A nanobody against a plasmid stabilization protein from Geobacteraceae

The surface covered by the binder lies mainly on two helices of the target, a plasmid stabilization protein from Geobacteraceae, and extends onto a strand near its N terminus. It mixes acidic and other polar side chains with hydrophobic ones.

Target sequence: MNIRFLEPAQNELDDAFDWYEMEQSGLGHRFLAEIQSALKRITVFPDSCSVIAPGLRRCMTRKFPYILVYGVERDTVIVVAVAHMHRRPRYWQGR

Starting nanobody (VHH) sequence: QVQLQESGGGLVQAGGSLRLSCAASGTTISNKSMGWYRQAPGKQREWVAGISSSGGTYYADFVKGRFTISRDNAKNTVFLQMNSLKPEDTAVYYCNRRQLLLLNYDAPWGKGTQVTVSS

Co-folded model of the target and the binder:
Amino acid sequence: MNIRFLEPAQNELDDAFDWYEMEQSGLGHRFLAEIQSALKRITVFPDSCSVIAPGLRRCMTRKFPYILVYGVERDTVIVVAVAHMHRRPRYWQGR
Amino acid sequence: QVQLQESGGGLVQAGGSLRLSCAASGTTISNKSMGWYRQAPGKQREWVAGISSSGGTYYADFVKGRFTISRDNAKNTVFLQMNSLKPEDTAVYYCNRRQLLLLNYDAPWGKGTQVTVSS
């Protein structure tokens, strides 16, 4: 399966990386590895994560307090948000 | 259609300076993470500098202290000020969306701008 990020989700990923890398050199790269691991699980088992709305699912990262919100269109995983767990629920609606 | 157009390259002596520009059309860059990359002949494209959607800046170790990335949102343009240039900075320079995950190679690339630093 292919993976595509909506622009707001891409920005959220980039901002999270910068934040972790500013906290400690190398920590941003560990965050990216967790995101890549979660994306791999989604591409292998796209229906395994919790449904949160029609056509949308969430997958939690294991070692970071982040959630991937995604949908599937044909053969493509579309990442709608890369959300910190303490953000307001459903702040990404309307994307 | 999204297009990125790099400019400002040229031939310069070691120790000199150049300012590169990256004009975007078909999209706005003010709310996006952008980066500068370079590719020397026979080598892989490598990251040089980035600017986050919030305006934070960061640099590869080999250019730290010499290069400055900036953005002018009114002109929809990203800049790279290059000072204290060295022959090893010789490359074609590209701007693009920051690409932390290489999950898909469909990201738009411009034609680049040639920087040549003579000794």

Numbering runs sequentially along each chain, without an antibody scheme. All structures and effects described here come from computational prediction, and none is measured. Each mutant is built from and compared with the reference, the best design up to that point. The first reference is the starting nanobody, whose position on the target is unresolved. Edits are always in the binder.

Mutant 1. Histidine takes the place of Tyr58 in CDR2, while CDR3 receives phenylalanine in place of Arg98 and isoleucine in place of Leu101. None of the old residues has an assignable contact. Predicted affinity is lower, and the edits are dropped. The mutant also lacks a reliable placement, so contacts offer no explanation.

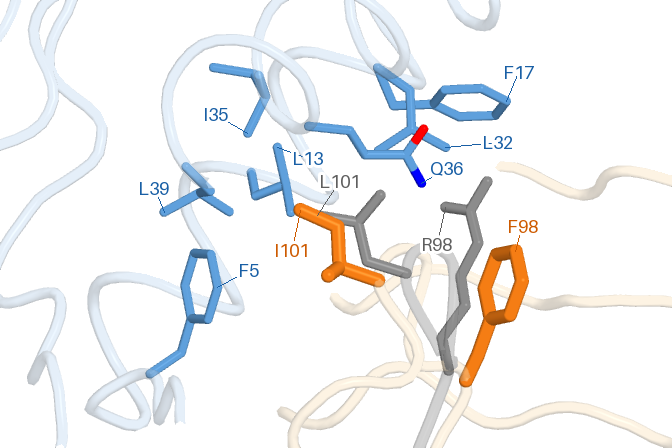
Ile101 and Phe98 with target Phe5, Leu13, Phe17, Leu32 and Ile35, showing old side chains in gray, new ones in orange and target residues in blue. Only one of the repeated predictions is pictured each time, with dashes for its possible hydrogen bonds; some don't hold up in repeat predictions, and the text doesn't count them.

Mutant 2. CDR2 has arginine in place of Ser53, whose contacts are unresolved. The modelled interaction gets much stronger, and this mutant becomes the reference. The binder now has a defined position, with Arg53 lying against target Asn11 and Asp15 and forming a salt bridge to the latter. A long, positively charged side chain probably anchors the loop on this acidic helix.

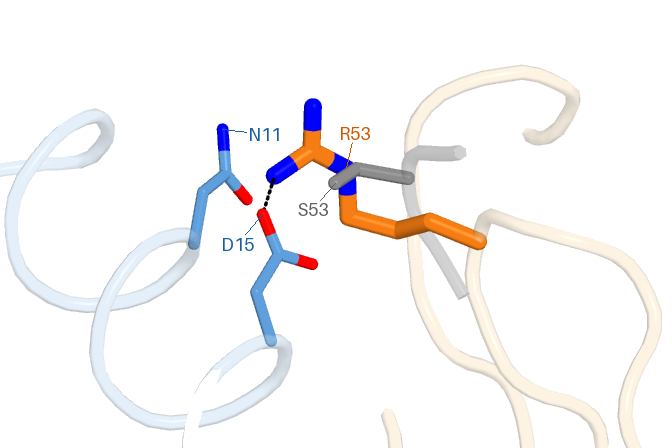
Arginine in place of Ser53, with target Asn11 and Asp15.

Mutant 3. The edit is asparagine in place of Arg53, which contacts target Asn11 and pairs with Asp15. It is expected to reduce affinity greatly and is not kept. The binder's placement becomes uncertain again, probably because the short, neutral amide supplies neither the reach nor the charge of arginine.

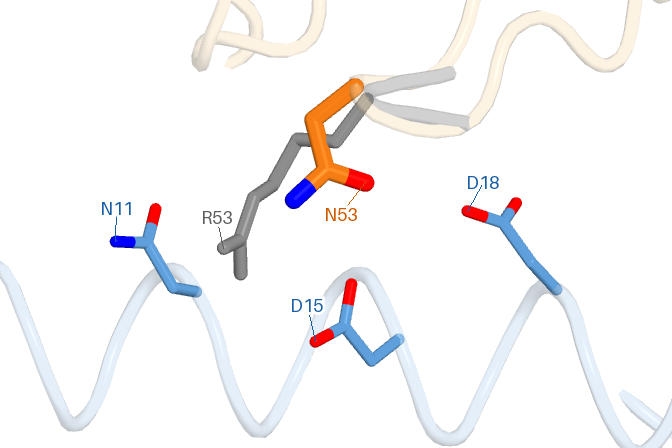
Asparagine in place of Arg53, overlaid on the reference pose, with target Asn11, Asp15 and Asp18.

Mutant 4. This mutant has asparagine in place of Arg98, the CDR3 partner of target Asp18 in a salt bridge. Predicted affinity is lower, so Arg98 stays. Asn98 only grazes target Asp14. Binder Ser54 gains a hydrogen bond to Asp18, but binder Arg97 loses its hydrogen bond to target Gln10, and binder Leu100 leaves Asp14. Removing a positive charge beside these aspartates is the likely cost.

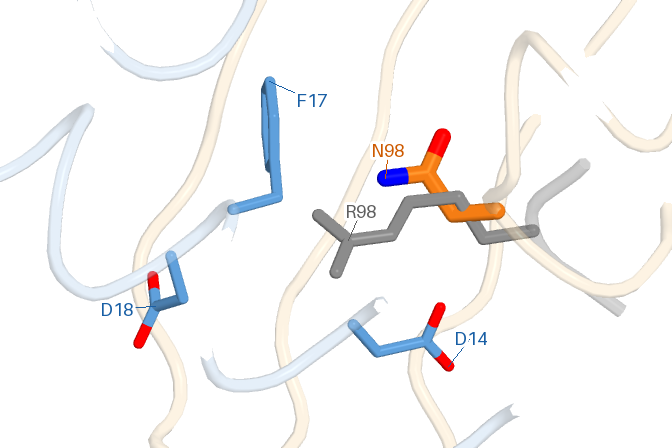
Asparagine in place of Arg98, with target Asp14, Phe17 and Asp18.

Mutant 5. Threonine in place of Arg53 accompanies arginine in place of Tyr105. Arg53 contacts target Asn11 and Asp15, whereas Tyr105 only brushes Gln10. The modelled interaction gets much weaker, and both edits are discarded. No dependable pose remains. Loss of the Asp15 salt bridge could account for this, although the edits are not separated.

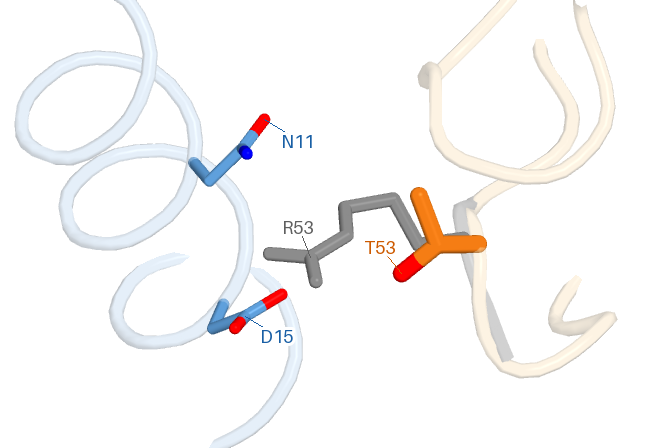
Threonine in place of Arg53, overlaid on the reference pose, with target Asn11 and Asp15.

Mutant 6. CDR2 carries threonine in place of Ser52, which rests against target Asp18. The edit is expected to reduce affinity, and serine is retained. Thr52 still touches Asp18, but binder Tyr58 loses both its hydrogen bond and its packing there, and binder Arg97 loses a salt bridge to target Glu7. The added methyl group may crowd a close-fitting spot and shift its neighbors.

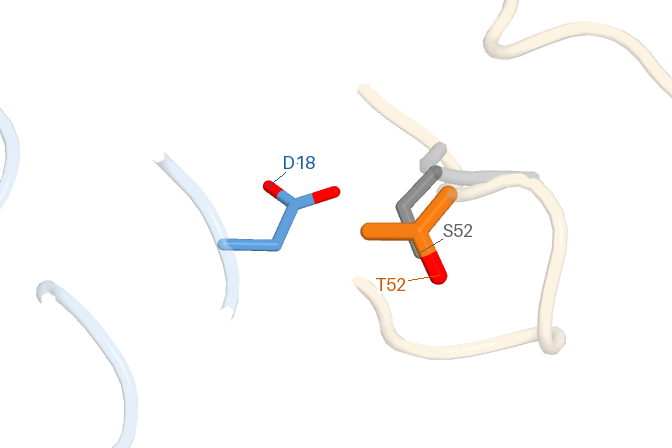
Threonine in place of Ser52, with target Asp18.

Mutant 7. The edit is isoleucine in place of Tyr58, whose ring spans target Phe17, Asp18 and Glu21 while its hydroxyl bonds to Asp18. Predicted affinity is lower, leaving the reference unchanged. Ile58 reaches only Phe17, and binder Arg97 loses its hydrogen bond to target Gln10. The shorter, β-branched side chain probably covers too little of the helix.

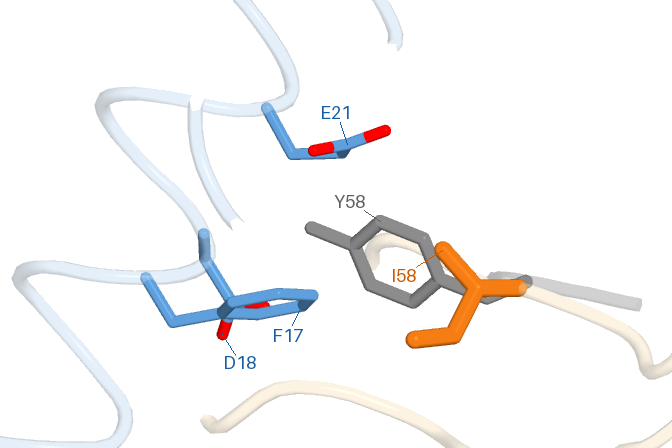
Isoleucine in place of Tyr58, with target Phe17, Asp18 and Glu21.

Mutant 8. Serine in place of Arg53 is combined with alanine in place of Gln99. Arg53 meets target Asn11 and Asp15, while Gln99 has no lasting contact. The modelled interaction gets far weaker, and neither edit is kept. As in the starting design, which also has Ser53, the binder cannot be placed reliably. Ala99 evidently does not make up for the missing arginine.

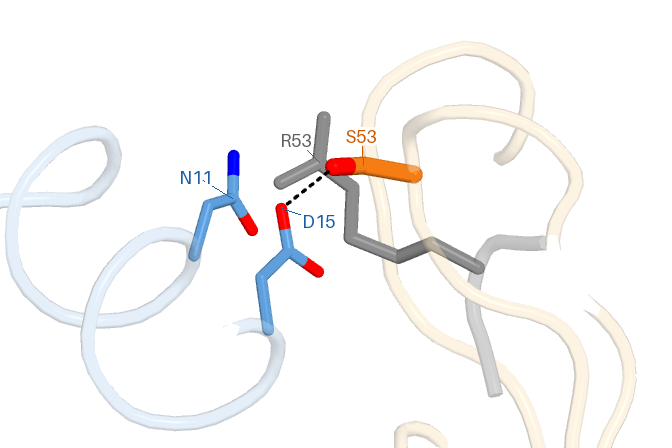
Serine in place of Arg53, with target Asn11 and Asp15.

Mutant 9. This mutant has tyrosine in place of Gly56 in CDR2 and glutamate in place of Leu102 in CDR3. Neither old residue touches the target consistently. Together the edits are expected to enhance affinity, and both enter the reference. Tyr56 lies against target Met22, and Glu102 makes slight contact with Gln36. The new packing or a polar residue better suited to an exposed loop position might help, but this mutant cannot distinguish them.

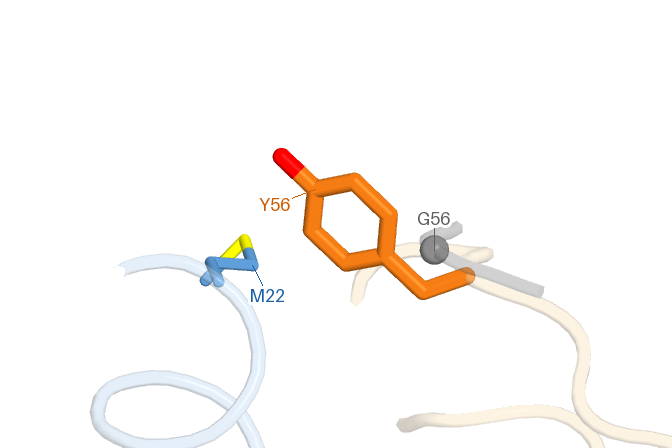
Tyrosine in place of Gly56, with target Met22.

Mutant 10. The edits are alanine in place of Ser33 in CDR1 and aspartate in place of both Asn104 and Ala107 in CDR3. Ser33 touches and hydrogen bonds to target Asp14, while the other two have no persistent contacts. Predicted affinity is higher, and all three edits are carried forward. Ala33 still meets Asp14, whose salt bridge passes from binder Arg97 to binder Arg98. Neither new aspartate engages the target steadily. The rearrangement around Asp14 may help, but no single edit can be credited.

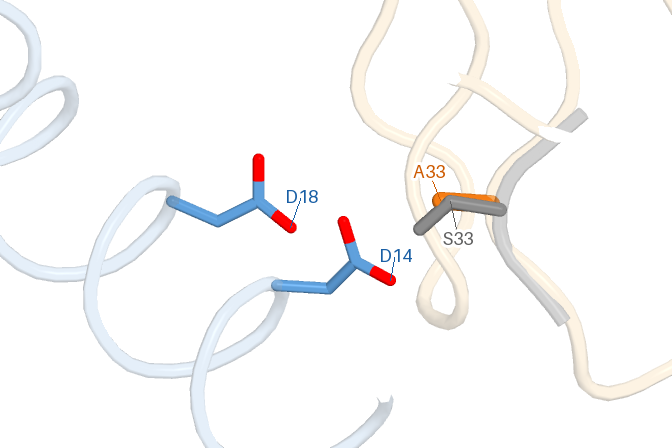
Alanine in place of Ser33, with target Asp14 and Asp18.

Mutant 11. Tyrosine takes the place of both Arg53 and Leu103, and arginine that of Tyr105. On the target, Arg53 bonds to Asn11 and Asp15, Leu103 covers Ile3 and Phe5, and Tyr105 grazes Gln10. The modelled interaction gets weaker, so the set is dropped. Tyr53 scarcely reaches Asp15, Arg105 has no stable partner, and Tyr103 adds Gln10 to the leucine's contacts. Other contacts shift, with binder Asp104 gaining a backbone hydrogen bond to target Ile3 and binder Leu101 leaving Phe5. The lost bonds at position 53 plausibly outweigh the gains.

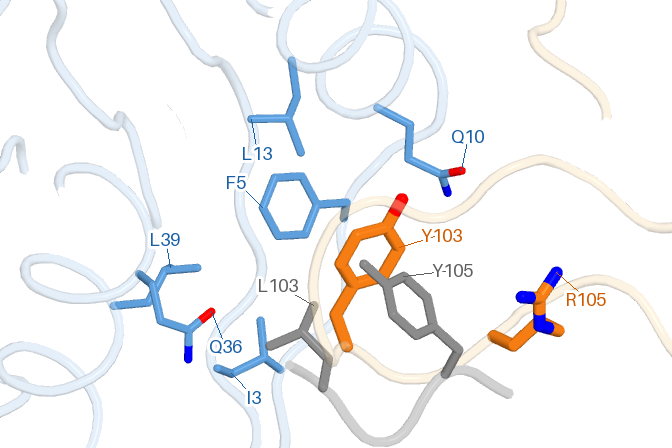
Tyrosine in place of Leu103 and arginine in place of Tyr105, with target Ile3, Phe5, Gln10, Leu13, Gln36 and Leu39.

Mutant 12. CDR3 has isoleucine in place of Leu100 and valine in place of Leu101. Leu100 contacts target Asp14, Phe17 and Leu32, and Leu101 sits among Phe5, Leu13, Leu32 and Ile35. The pair is expected to reduce affinity, and both leucines remain. Ile100 keeps the old contacts and adds Leu13, but Val101 touches only Leu13 and Gln36. Valine is probably too short to fill this hydrophobic patch, although Ile100 may also contribute.

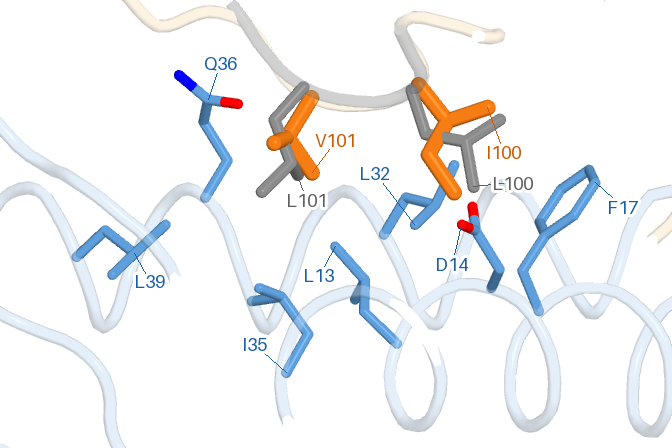
Isoleucine in place of Leu100 and valine in place of Leu101, with target Leu13, Asp14, Phe17, Leu32, Ile35 and Gln36.

Mutant 13. This mutant has threonine in place of Ser52, valine in place of Tyr58 and tyrosine in place of Leu100. On the target, Ser52 touches Asp18, Tyr58 spans Phe17, Asp18 and Glu21, and Leu100 meets Asp14, Phe17 and Leu32. Predicted affinity is much lower, and the reference stands. Thr52 stays on Asp18, and Tyr100 adds Leu13 and a hydrogen bond to Asp14, but Val58 has no sustained contact. Binder Arg98 loses Asp14 and Phe17, and binder Arg97 its bond to target Asn11. Several disruptions probably add up, including that of Thr52, already unfavorable alone.

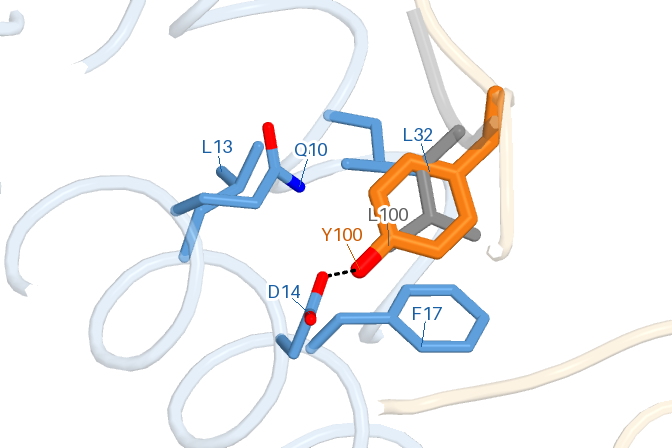
Tyrosine in place of Leu100, with target Gln10, Leu13, Asp14, Phe17 and Leu32.

Mutant 14. The edit is arginine in place of Tyr56, which lies against target Met22. Predicted affinity is about the same, and Tyr56 is kept. Arg56 also touches Met22 but forms no salt bridge with nearby Glu21. This position appears to need no aromatic ring and to gain nothing from positive charge.

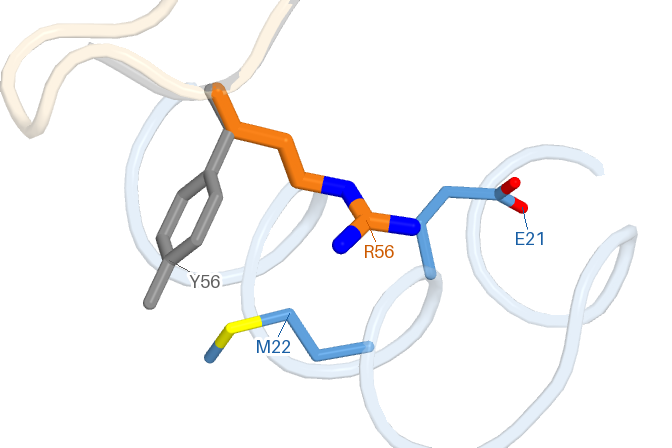
Arginine in place of Tyr56, with target Glu21 and Met22.

Mutant 15. The edits are phenylalanine in place of Tyr56, leucine in place of Tyr58 and aspartate in place of Glu102. On the target, Tyr56 touches Met22, Tyr58 covers Phe17, Asp18 and Glu21, and the Glu102 backbone hydrogen bonds to Gln36. The modelled interaction is essentially unchanged, so the reference is retained. Leu58 holds Phe17 and Glu21, Phe56 spreads from Met22 onto Asp18 and Glu21, and Asp102 keeps the backbone bond. Shared coverage of the helix may offset the lost hydrogen bond between Tyr58 and Asp18.

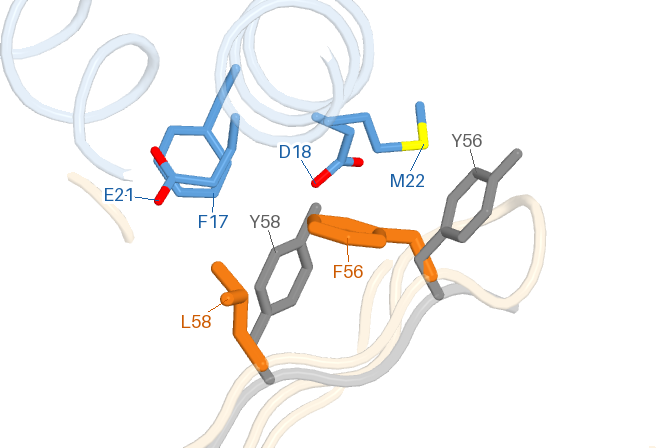
Phenylalanine in place of Tyr56 and leucine in place of Tyr58, with target Phe17, Asp18, Glu21 and Met22.

Mutant 16. Lysine in place of Arg53 comes with tryptophan in place of Tyr56 and threonine in place of Glu102. The old residues contact target Asn11 and Asp15, Met22, and Gln36, respectively. These edits are expected to reduce affinity and are set aside. Lys53 keeps the Asp15 salt bridge but loses Asn11, Trp56 stays on Met22, and Thr102 only skims Gln36. Binder Tyr58 and Leu101 lose packing against target Asp18 and Leu32, respectively. Charge alone may not replace arginine's hydrogen bonding, though the other edits confound this reading.

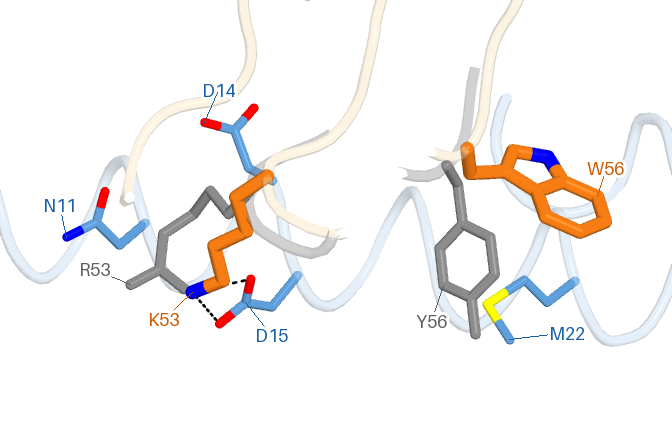
Lysine in place of Arg53 and tryptophan in place of Tyr56, with target Asn11, Asp14, Asp15 and Met22.

Mutant 17. This mutant has histidine in place of Arg53, tyrosine in place of Leu103 and glycine in place of Asp106. On the target, Arg53 bonds to Asn11 and Asp15, Leu103 covers Ile3 and Phe5, and Asp106 forms a salt bridge with Arg4. The modelled interaction gets much weaker, and no edit is adopted. His53 retains only a hydrogen bond to Asp15, Tyr103 trades Phe5 for Leu39, and Gly106 makes no regular contact. Binder Leu101 leaves target Ile35, and binder Glu102 loses its bond to Gln36. Removing salt bridges on both the helix and the strand likely explains much of the drop.

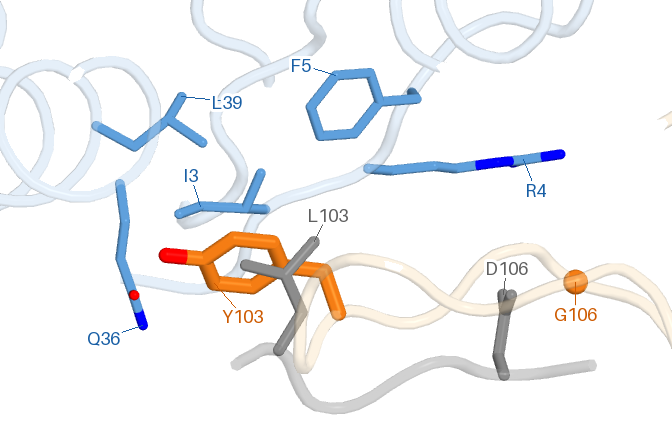
Tyrosine in place of Leu103 and glycine in place of Asp106, with target Ile3, Arg4, Phe5, Gln36 and Leu39.

Mutant 18. CDR2 carries valine in place of Tyr56, the neighbor of target Met22. Little change in affinity is expected, and tyrosine stays. Val56 makes only marginal contact with Met22, while binder Leu101 picks up target Gln36. Close packing against Met22 seems to contribute little.

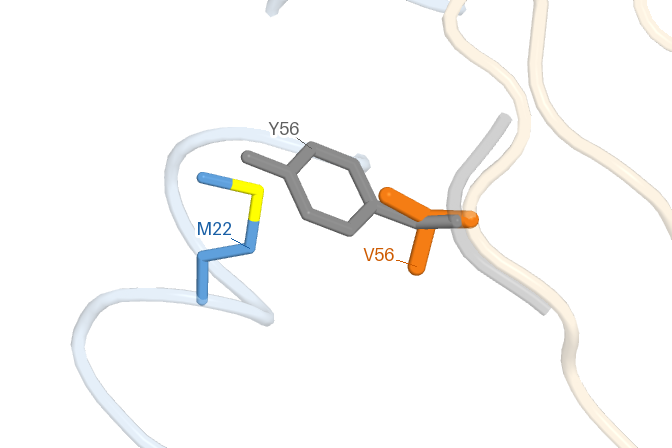
Valine in place of Tyr56, with target Met22.

Mutant 19. Glycine in place of Tyr56 removes the side chain that touches target Met22. Predicted affinity holds roughly level, and the reference is unchanged. Gly56 has no lasting contact, so the Met22 interaction appears dispensable. This points to Glu102 as the likelier source of the gain in mutant 9, although the background has changed since then.

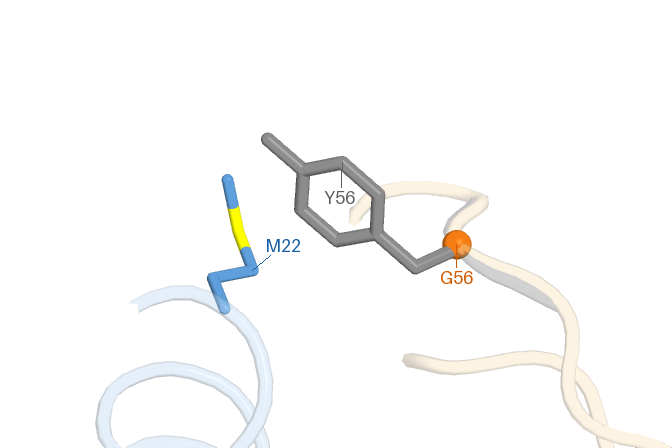
Glycine in place of Tyr56, with target Met22.

The best design overall is mutant 10, which differs from the start by Ala33, Arg53, Tyr56, Glu102, Asp104 and Asp107. Its predicted affinity is far higher than the starting nanobody's, and its interface is modelled with confidence.

Final sequence: QVQLQESGGGLVQAGGSLRLSCAASGTTISNKAMGWYRQAPGKQREWVAGISRSGYTYYADFVKGRFTISRDNAKNTVFLQMNSLKPEDTAVYYCNRRQLLELDYDDPWGKGTQVTVSS

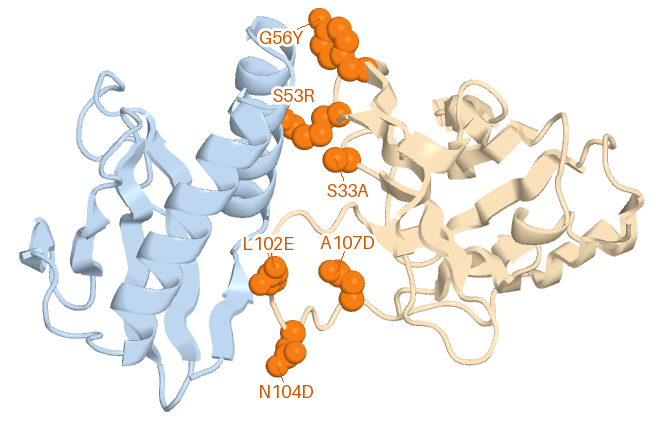
The final complex, with the target in pale blue, the binder in pale orange and side chains that differ from the start as orange spheres.

The predictions favor a binder that brings positive charge to the target's acidic helix. The clearest preference is for arginine at binder position 53, reaching target Asn11 and Asp15, followed by Arg98, which bridges Asp14 and Asp18. Binder Lys32 and Arg97 pair with target Glu7, although neither is tested by an edit. On the strand the charges are reversed, with binder Asp106 meeting target Arg4.

Beside these charges, the favored design sets binder Leu100, Leu101 and Leu103 into the hydrophobic surface formed by target Ile3, Phe5, Leu13, Phe17, Leu32 and Ile35, though these leucines are only tested in combined edits. Binder position 58 suits a side chain that spans target Phe17 and Glu21, either tyrosine or, alongside Phe56, leucine. Small residues fit at binder positions 33 and 52, an acidic one is compatible with 102, and 56 tolerates anything tested singly, from glycine to arginine. The predictions argue against replacing Arg53, neutralizing Arg98, introducing β-branched residues at 52 or 58 and, less certainly, shortening Leu101 or removing Asp106.